Designing a minibinder for ribosome-binding factor A

A loop tyrosine, with several binder side chains gathered around its ring, marks this site on ribosome-binding factor A from Bacillota.

The target sequence is: MKKVRTDRISEEIKRELAQIVPGRIKDPRVTGLVSITAVEVTNDLSYAKVYVTRYGNQTQEEKDSLLKGLEKASGFIRGELGKNIKIRHVPQLLFTLDTSLEYGAKIDSLINKVKEPKDESNNGHSEDN

The starting 75-residue minibinder is: SESERYLREMKEIGERIERAIIEAAREGNERKLRKLLELFAFLSNYYYHFKRYGIRIEKMLRIIREILDEIIAED

Co-folded model of the target and the binder:
């Protein structure tokens, strides 16, 4: 019932943010390869938690700077959402940095797949690692 | 069409990343491999957004290509 509505709104917000965040934020703190991984809207539609990730290893200062840039742009982002989504109240945006695009598990799987051939495991072990 | 051009570019970049992944894995270069797998995940995510939402991804593809070139040159 209400869950289906919030799921739909979350999807619409994610759709718009997927365009806005990586490509349309002018704040210099929002740079590099940025993506939206998930959006979760509260049941009362007051807040949307937006999971953001940026490519590469970053210092804590760089991570904090990205979040502050997104927070500074929140009014712009909400304005764009209001133009494109038919909802009466645009949720407040709570940005959270998510650095775990599932590469950890995939890396282990790919490495294991290559190392299973015994020739490669023996020959490359001491030099490449 | 423009959509077909984006698809062609994404396929080209994806193939480059896959070849680089295979090479890094065979070399046992875990650091380079991790960078390439993360880059591939970002490309896949933008491909999903492009296909599902029709978003414009030319800027992101340019950045991905630049990062890939840097990773390949690290040797």
């Amino acid at each position: 019932m209400k869950k289906v509505r919030t799921d739909r709104i979350s999807e619409e917000i994610k759709r718009e943010l997927a365009q806005i965040v990586p490509g349309r934020i002018k704040d210099p703190r929002v740079t590099g390869l940025v993506s939206i991984t998930a959006v979760e809207v509260t049941n009362d539609l007051s807040y949307a938690k937006v999971y953001v990730t940026r490519y590469g290893n970053q210092t804590q200062e760089e991570k904090d700077s990205l979040l502050k840039g997104l927070e500074k742009a929140s009014g712009f982002i909400r304005g764009e959402l209001g133009k494109n989504i038919k909802i009466r109240h645009v949720p407040q945006l709570l940005f959270t940095l998510d650095t775990s695009l599932e590469y950890g598990a995939k890396i282990d799987s790919l490495i294991n797949k290559v190392k299973e051939p015994k020739d490669e495991s023996n020959n490359g072990h001491s030099e490449d690692n | 069409s423009e959509s077909e051009r984006y698809l062609r570019e994404m396929k080209e970049i994806g193939e480059r990343i896959e070849r680089a992944i295979i090479e890094a894995a065979r070399e046992g270069n875990e650091r380079k491999l991790r960078k390439l797998l993360e880059l591939f995940a970002f490309l896949s995510n933008y491909y999903y957004h492009f296909k599902r939402y029709g978003i414009r991804i030319e800027k992101m593809l340019r950045i991905i290509r630049e990062i890939l070139d840097e990773i390949i040159a690290e040797d």

All structures and changes in binding described here are predictions, and none is measured. At the start, the binder's second helix runs from target Tyr55, past Leu33 and Ser35, to the target helix carrying Glu11. The binder's third helix covers target Pro22 and Leu33. Each trial edits the baseline, meaning the best binder so far.

What happens on changing methionine 60 to glutamine, in the third helix? The design ranks higher and becomes the baseline. Methionine rests against target Pro22 and Leu33, while glutamine keeps only Pro22. An amide may suit the nearby loop backbone, but the contacts do not explain the gain.

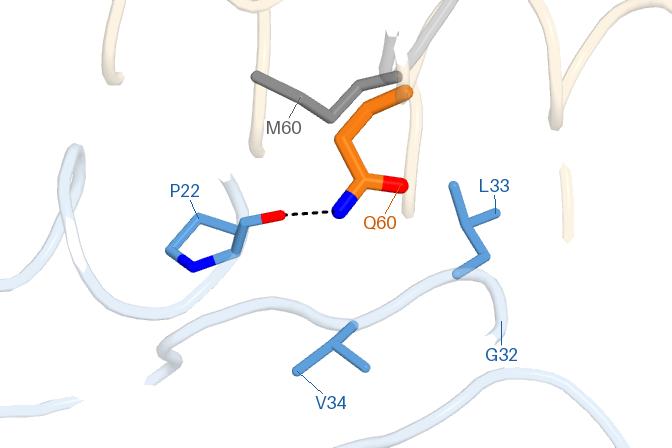
Methionine 60 to glutamine, with the old side chain gray, the new one orange, and target Pro22, Gly32, Leu33 and Val34 blue. These views use one predicted model apiece and draw its polar contacts as dashes; the text follows the consensus of the predictions, so the two can differ.

How does glutamine 60 to isoleucine fare? Computed binding goes down sharply. Isoleucine still meets target Pro22, but binder Tyr46, Ile55 and Ile57 lose their respective contacts with target Ser35, Ala18 and Pro22. A side chain that branches close to the backbone may disturb its neighbours' fit.

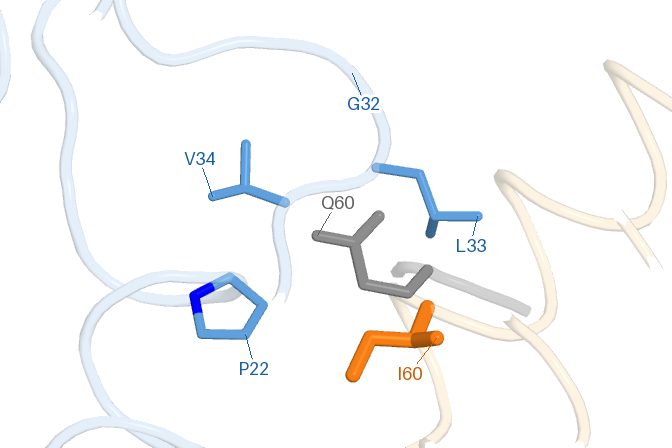
Glutamine 60 to isoleucine, beside target Pro22 and Leu33.

What about glutamine 60 to tyrosine? It ranks lower. Tyrosine keeps target Pro22, adds Leu33 and hydrogen bonds to the Val34 backbone, but other binder residues lose packing against target Ser35, Ala18 and Gly32. Making room for the ring may cost more than it returns.

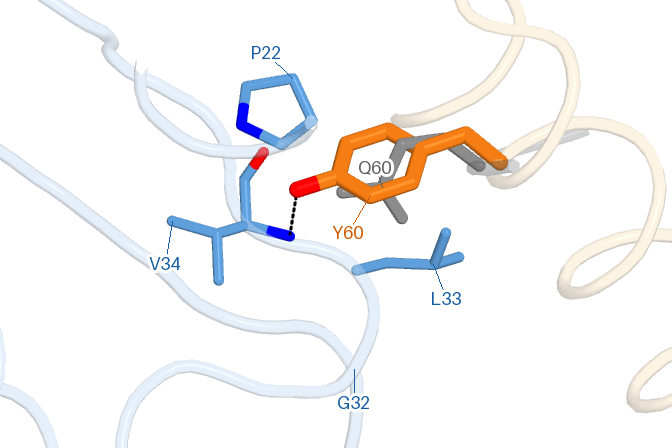
Glutamine 60 to tyrosine, near target Pro22, Leu33 and Val34.

What does isoleucine 63 to proline do, one turn along the helix? It is predicted to destabilize the complex greatly. Isoleucine lies against target Gly32 and Leu33, and proline holds neither. Proline also lacks the backbone hydrogen that helical bonding uses, so it probably distorts the helix.

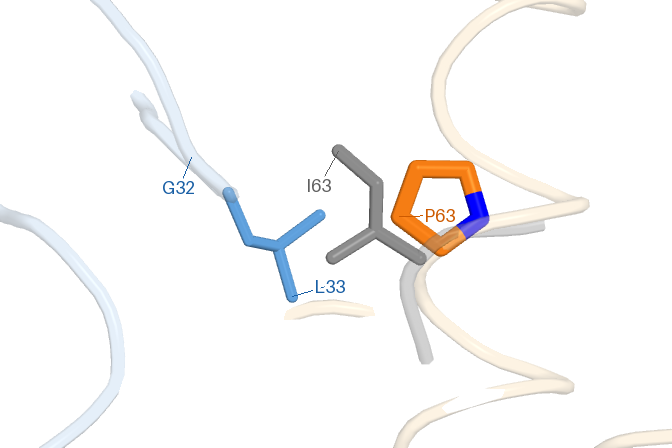
Isoleucine 63 to proline, by target Gly32 and Leu33.

In the second helix, what follows from phenylalanine 42 to leucine? The predicted effect is negative. The ring spans target Leu33, Ser35, Thr53, Arg54 and Tyr55. Leucine reaches only Leu33 and Tyr55, and the binder shifts, suggesting that this spot needs a broader, flatter side chain.

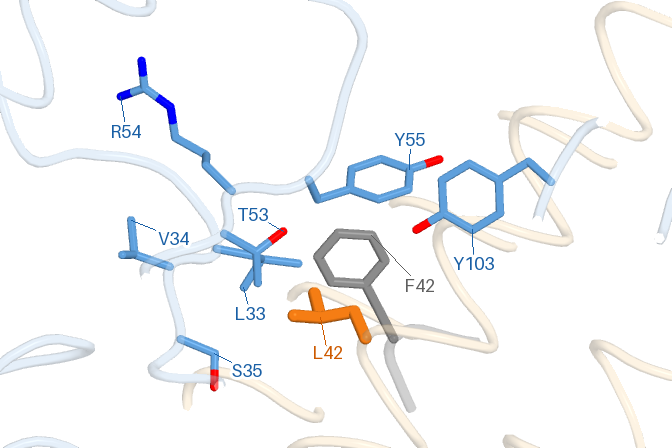
Phenylalanine 42 to leucine, among target Leu33, Ser35, Thr53, Arg54 and Tyr55.

How do isoleucine 21 to threonine, lysine 59 to alanine and isoleucine 63 to valine fare together? The design ranks lower. Position 21 trades a faint contact with target Val114 for one with Leu110, position 59 stops grazing target Pro22, and valine keeps target Leu33 but loses Gly32. Thinner packing is a plausible cause, though no single edit can be blamed.

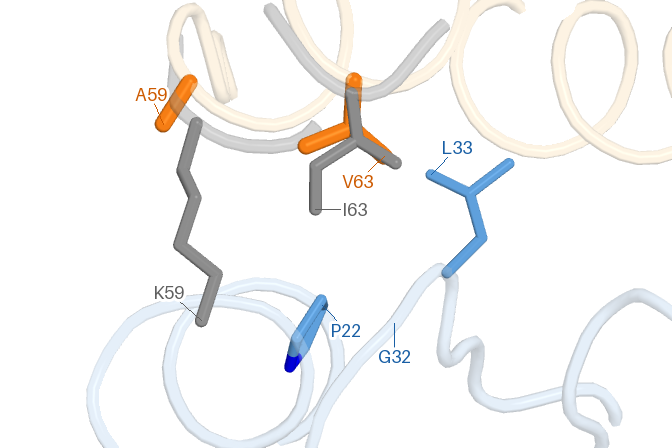
Isoleucine 63 to valine and lysine 59 to alanine, with target Pro22, Gly32 and Leu33.

What is the effect of leucine 39 to lysine, in the second helix? It is predicted to be very harmful. Leucine sits against target Tyr55, and with lysine the binder cannot be placed reliably. A charge probably fits poorly where a hydrophobic side chain covers the ring.

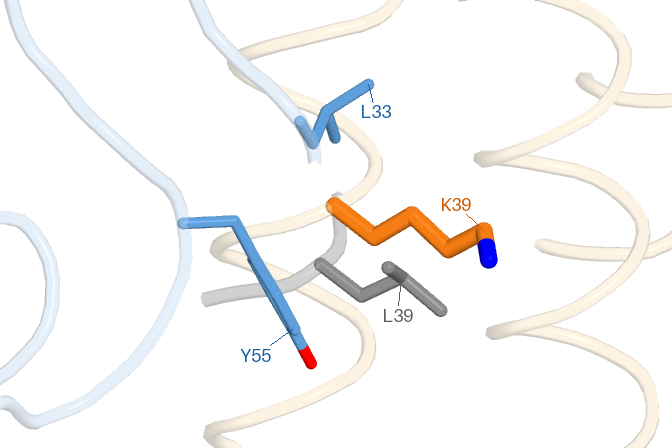
Leucine 39 to lysine, near target Leu33 and Tyr55.

How does phenylalanine 42 to histidine compare? Computed binding goes up, and the edit joins the baseline. Histidine keeps the contacts with target Leu33, Thr53, Arg54 and Tyr55, adds Leu101, and hydrogen bonds to Ser35, while binder Asn45 gives up its own bond to that serine. Unlike leucine, histidine preserves a flat ring, and its polar edge seems to suit the serine hydroxyl.

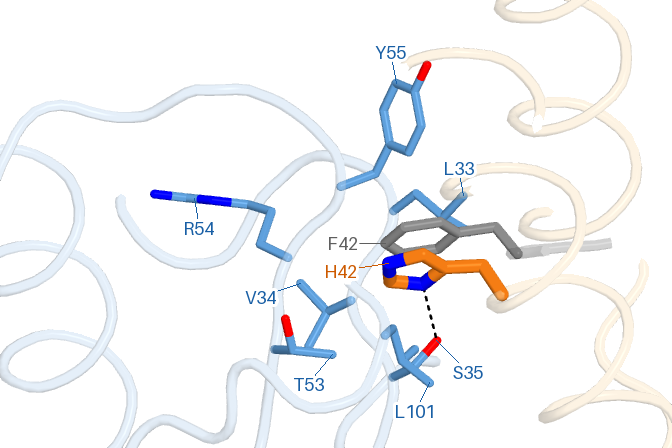
Phenylalanine 42 to histidine, among target Leu33, Ser35, Thr53, Tyr55 and Leu101.

What comes of lysine 35 to arginine, earlier in that helix? It is predicted to be harmless but brings no gain, so lysine stays. Both residues hydrogen bond to target Tyr55 through their own backbone, which may explain why the swap matters little.

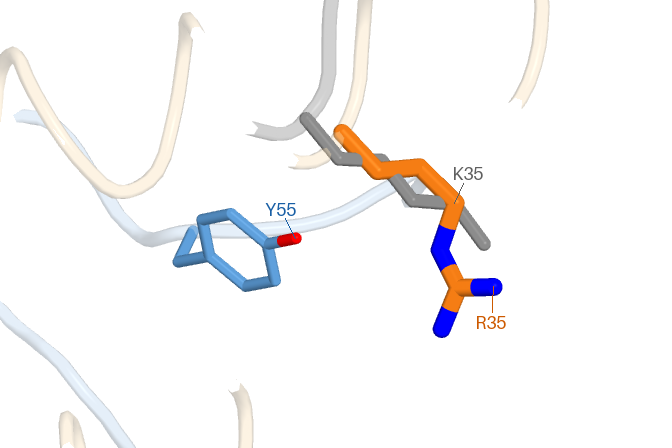
Lysine 35 to arginine, next to target Tyr55.

And alanine 25 to glutamine, in the first helix? The design ranks about the same, and the baseline stands. Alanine's contact with target Val114 disappears, the binder shifts, and binder Leu37 leaves target Ile107. This edge of the interface appears tolerant.

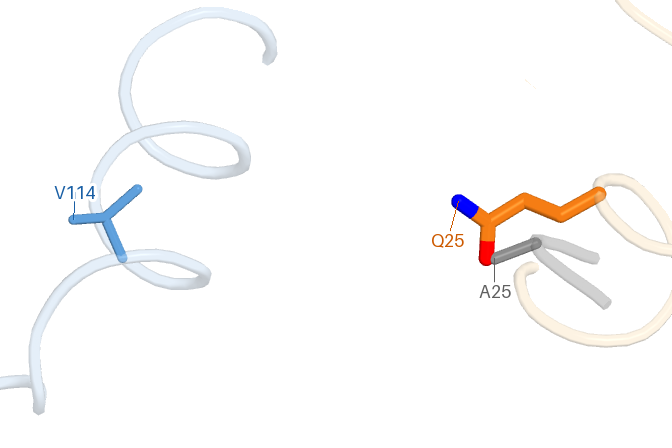
Alanine 25 to glutamine, with target Val114.

What happens with tyrosine 46 to arginine, lysine 59 to glutamate and isoleucine 63 to methionine combined? The predicted effect is positive, and all three enter the baseline. Tyrosine lies against target Pro22 and Leu33 and bonds to the Val34 backbone, whereas arginine only brushes Ala18 and Pro22. Glutamate drops lysine's faint contacts, and methionine keeps target Gly32 and Leu33. Elsewhere, binder Asn45 gains packing against target Ser35, and binder Ile57 against target Gly23. The surfaces may settle together better, but no one edit can take the credit.

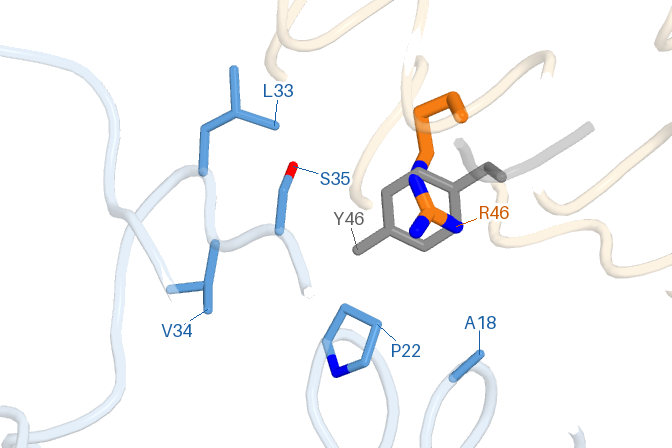
Tyrosine 46 to arginine, near target Ala18, Pro22, Leu33 and Val34.

Near the end of the second helix, what does arginine 52 to asparagine do? It is predicted to destabilize the complex. Arginine forms a salt bridge with target Glu11, which the short, neutral asparagine cannot replace. Binder Tyr53 also loses its contact with target Lys14.

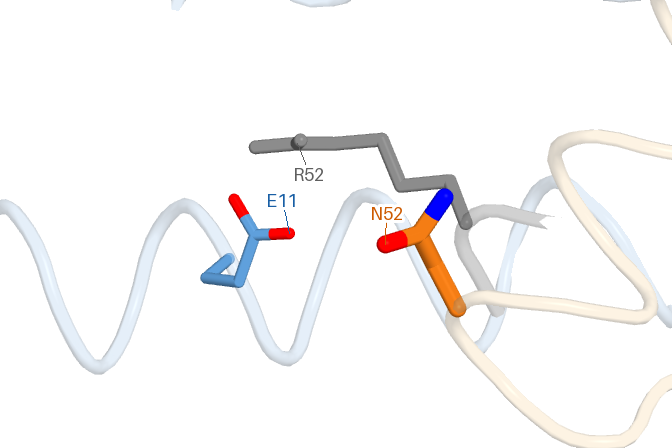
Arginine 52 to asparagine, with target Glu11.

How does the combination of serine 44 to methionine, asparagine 45 to lysine and isoleucine 55 to valine perform? It ranks far lower. Position 44 has no lasting target contact either way, and valine keeps target Ala18 and Gln19. Lysine moves to target Thr37, giving up asparagine's contact with Ser35 and its bond to the Ile36 backbone. That loss may contribute, but this trial does not isolate it.

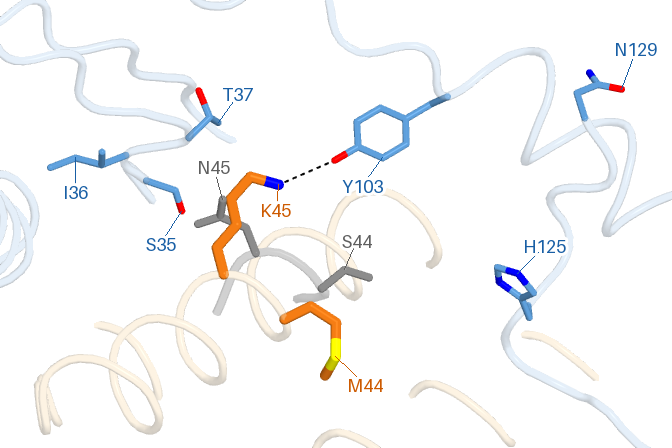
Asparagine 45 to lysine and serine 44 to methionine, near target Ser35, Ile36 and Thr37.

What results from tyrosine 53 to lysine, at the end of the second helix? Computed binding goes down steeply. Tyrosine hydrogen bonds to target Glu11 and lies along Lys14 and Arg15. Lysine instead pairs with target Glu16 and touches Gln19, while binder Arg52 loses its salt bridge. The new charge pair apparently cannot replace a ring that holds this end in position.

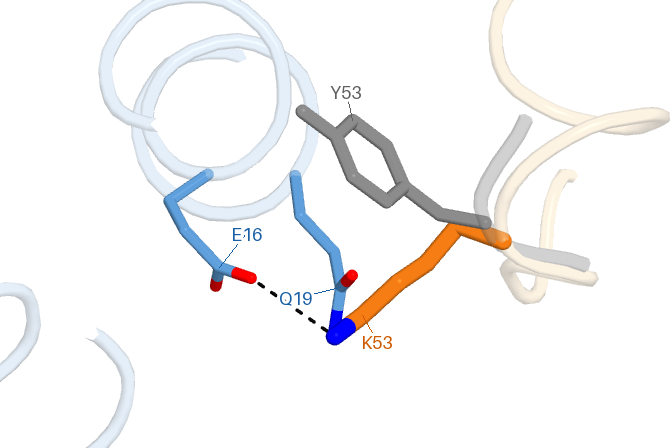
Tyrosine 53 to lysine, by target Glu16 and Gln19, with the old binder laid onto the new pose.

What if isoleucine 22 to leucine, tyrosine 48 to histidine and isoleucine 57 to tryptophan come together? The predicted effect is strongly negative. The first two edits remove marginal contacts with target Val114 and Asn129. In the binder's loop, tryptophan keeps target Gly23 but swaps Pro22 for Gln19, and binder Gln60 loses its packing against target Pro22 and its bond to the Gly32 backbone. Crowding by the large ring is one possibility, though the edits are not separated.

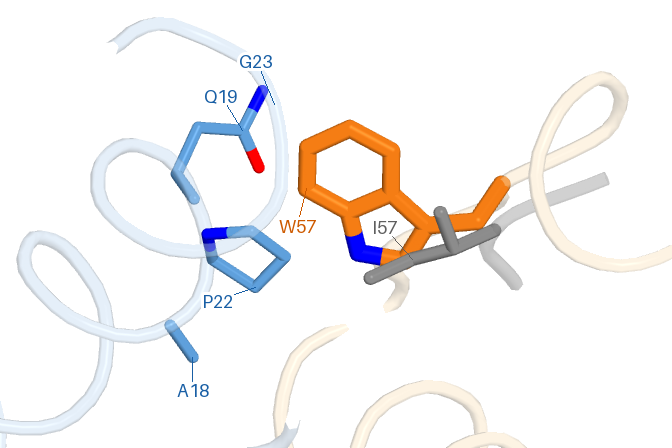
Isoleucine 57 to tryptophan, near target Gln19, Pro22 and Gly23.

Where do arginine 46 to alanine, arginine 52 to glutamate and glutamine 60 to phenylalanine leave the design? Together they are predicted to be very harmful. Alanine loses light contacts with target Ala18 and Pro22. Glutamate removes the salt bridge to target Glu11 and brings a like charge near it. Phenylalanine still covers target Pro22 and Leu33, but cannot make the hydrogen bonds that glutamine now forms to the backbone of Pro22 and Gly32. Any of these losses could contribute.

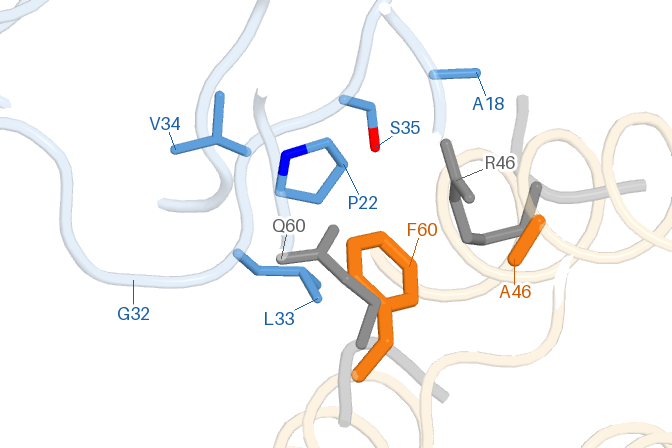
Glutamine 60 to phenylalanine and arginine 46 to alanine, with target Ala18, Pro22, Gly32 and Leu33.

How does tyrosine 53 to isoleucine turn out? It ranks far lower. No dependable placement of the binder emerges, so its new contacts are unknown. Isoleucine has neither a hydroxyl for target Glu11 nor a flat face for Lys14 and Arg15, which suggests that hydrophobicity alone is not enough here.

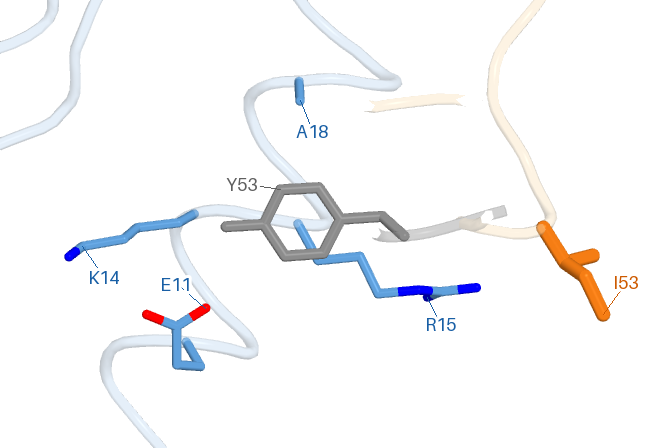
Tyrosine 53 to isoleucine, laid onto the earlier pose beside target Glu11, Lys14 and Arg15.

In the binder's loop, what does isoleucine 55 to tryptophan bring? It is predicted to destabilize the complex severely. Isoleucine fits against target Ala18 and Gln19, while tryptophan keeps only Gln19. The binder shifts, losing its salt bridge to target Glu11 and contacts with Lys14 and Pro22. The ring is probably too large for this space.

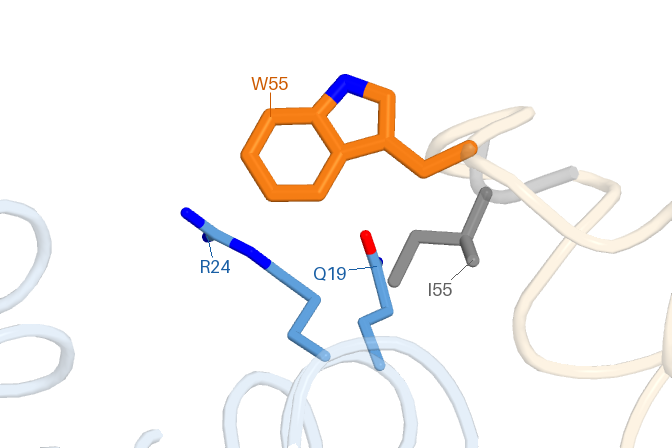
Isoleucine 55 to tryptophan, by target Gln19 and Arg24, with the old binder laid onto the new pose.

What is the outcome of asparagine 45 to leucine, in the second helix? Computed binding goes down. Leucine touches target Thr37 in place of Ser35 and cannot hydrogen bond to the Ile36 backbone. Binder Arg46 gains bonds to target Val34 and Ser35, apparently without making up the loss. Since leucine and asparagine are similar in shape, the amide seems to matter.

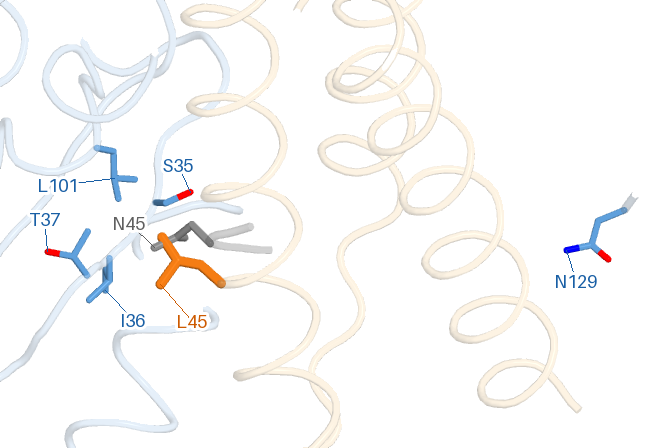
Asparagine 45 to leucine, near target Ser35, Ile36 and Thr37.

The best design overall ranks far higher than the start, and its interface is predicted with confidence. It carries phenylalanine 42 to histidine, tyrosine 46 to arginine, lysine 59 to glutamate, methionine 60 to glutamine and isoleucine 63 to methionine.

Its sequence is: SESERYLREMKEIGERIERAIIEAAREGNERKLRKLLELFAHLSNRYYHFKRYGIRIEEQLRMIREILDEIIAED

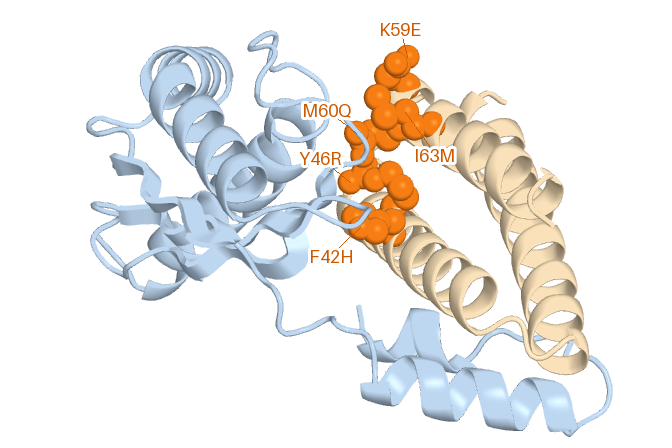
The whole final complex, with the target pale blue, the binder pale orange and the side chains that differ from the start as orange spheres.

For this target, the predictions favor hydrophobic cover over its Tyr55 and Leu33, supplied by binder Leu39, Met63, Ile64 and Ile67. Beside that patch they favor well-placed polar groups: a histidine ring at 42 bonding to target Ser35, asparagine at 45 for the target's strand backbone, and glutamine at 60 for its loop backbone. Along the target helix, they favor binder Arg52 and Tyr53 facing target Glu11, with a moderately sized hydrophobic residue at 55 and perhaps at 57.

Binder positions 25 and 35 tolerate the edits tried. The predictions argue against a charge at 39, proline at 63, tryptophan at 55, loss of the ring at 42 or 53, loss of the positive charge at 52, and trading the amides at 45 and 60 for hydrophobic bulk.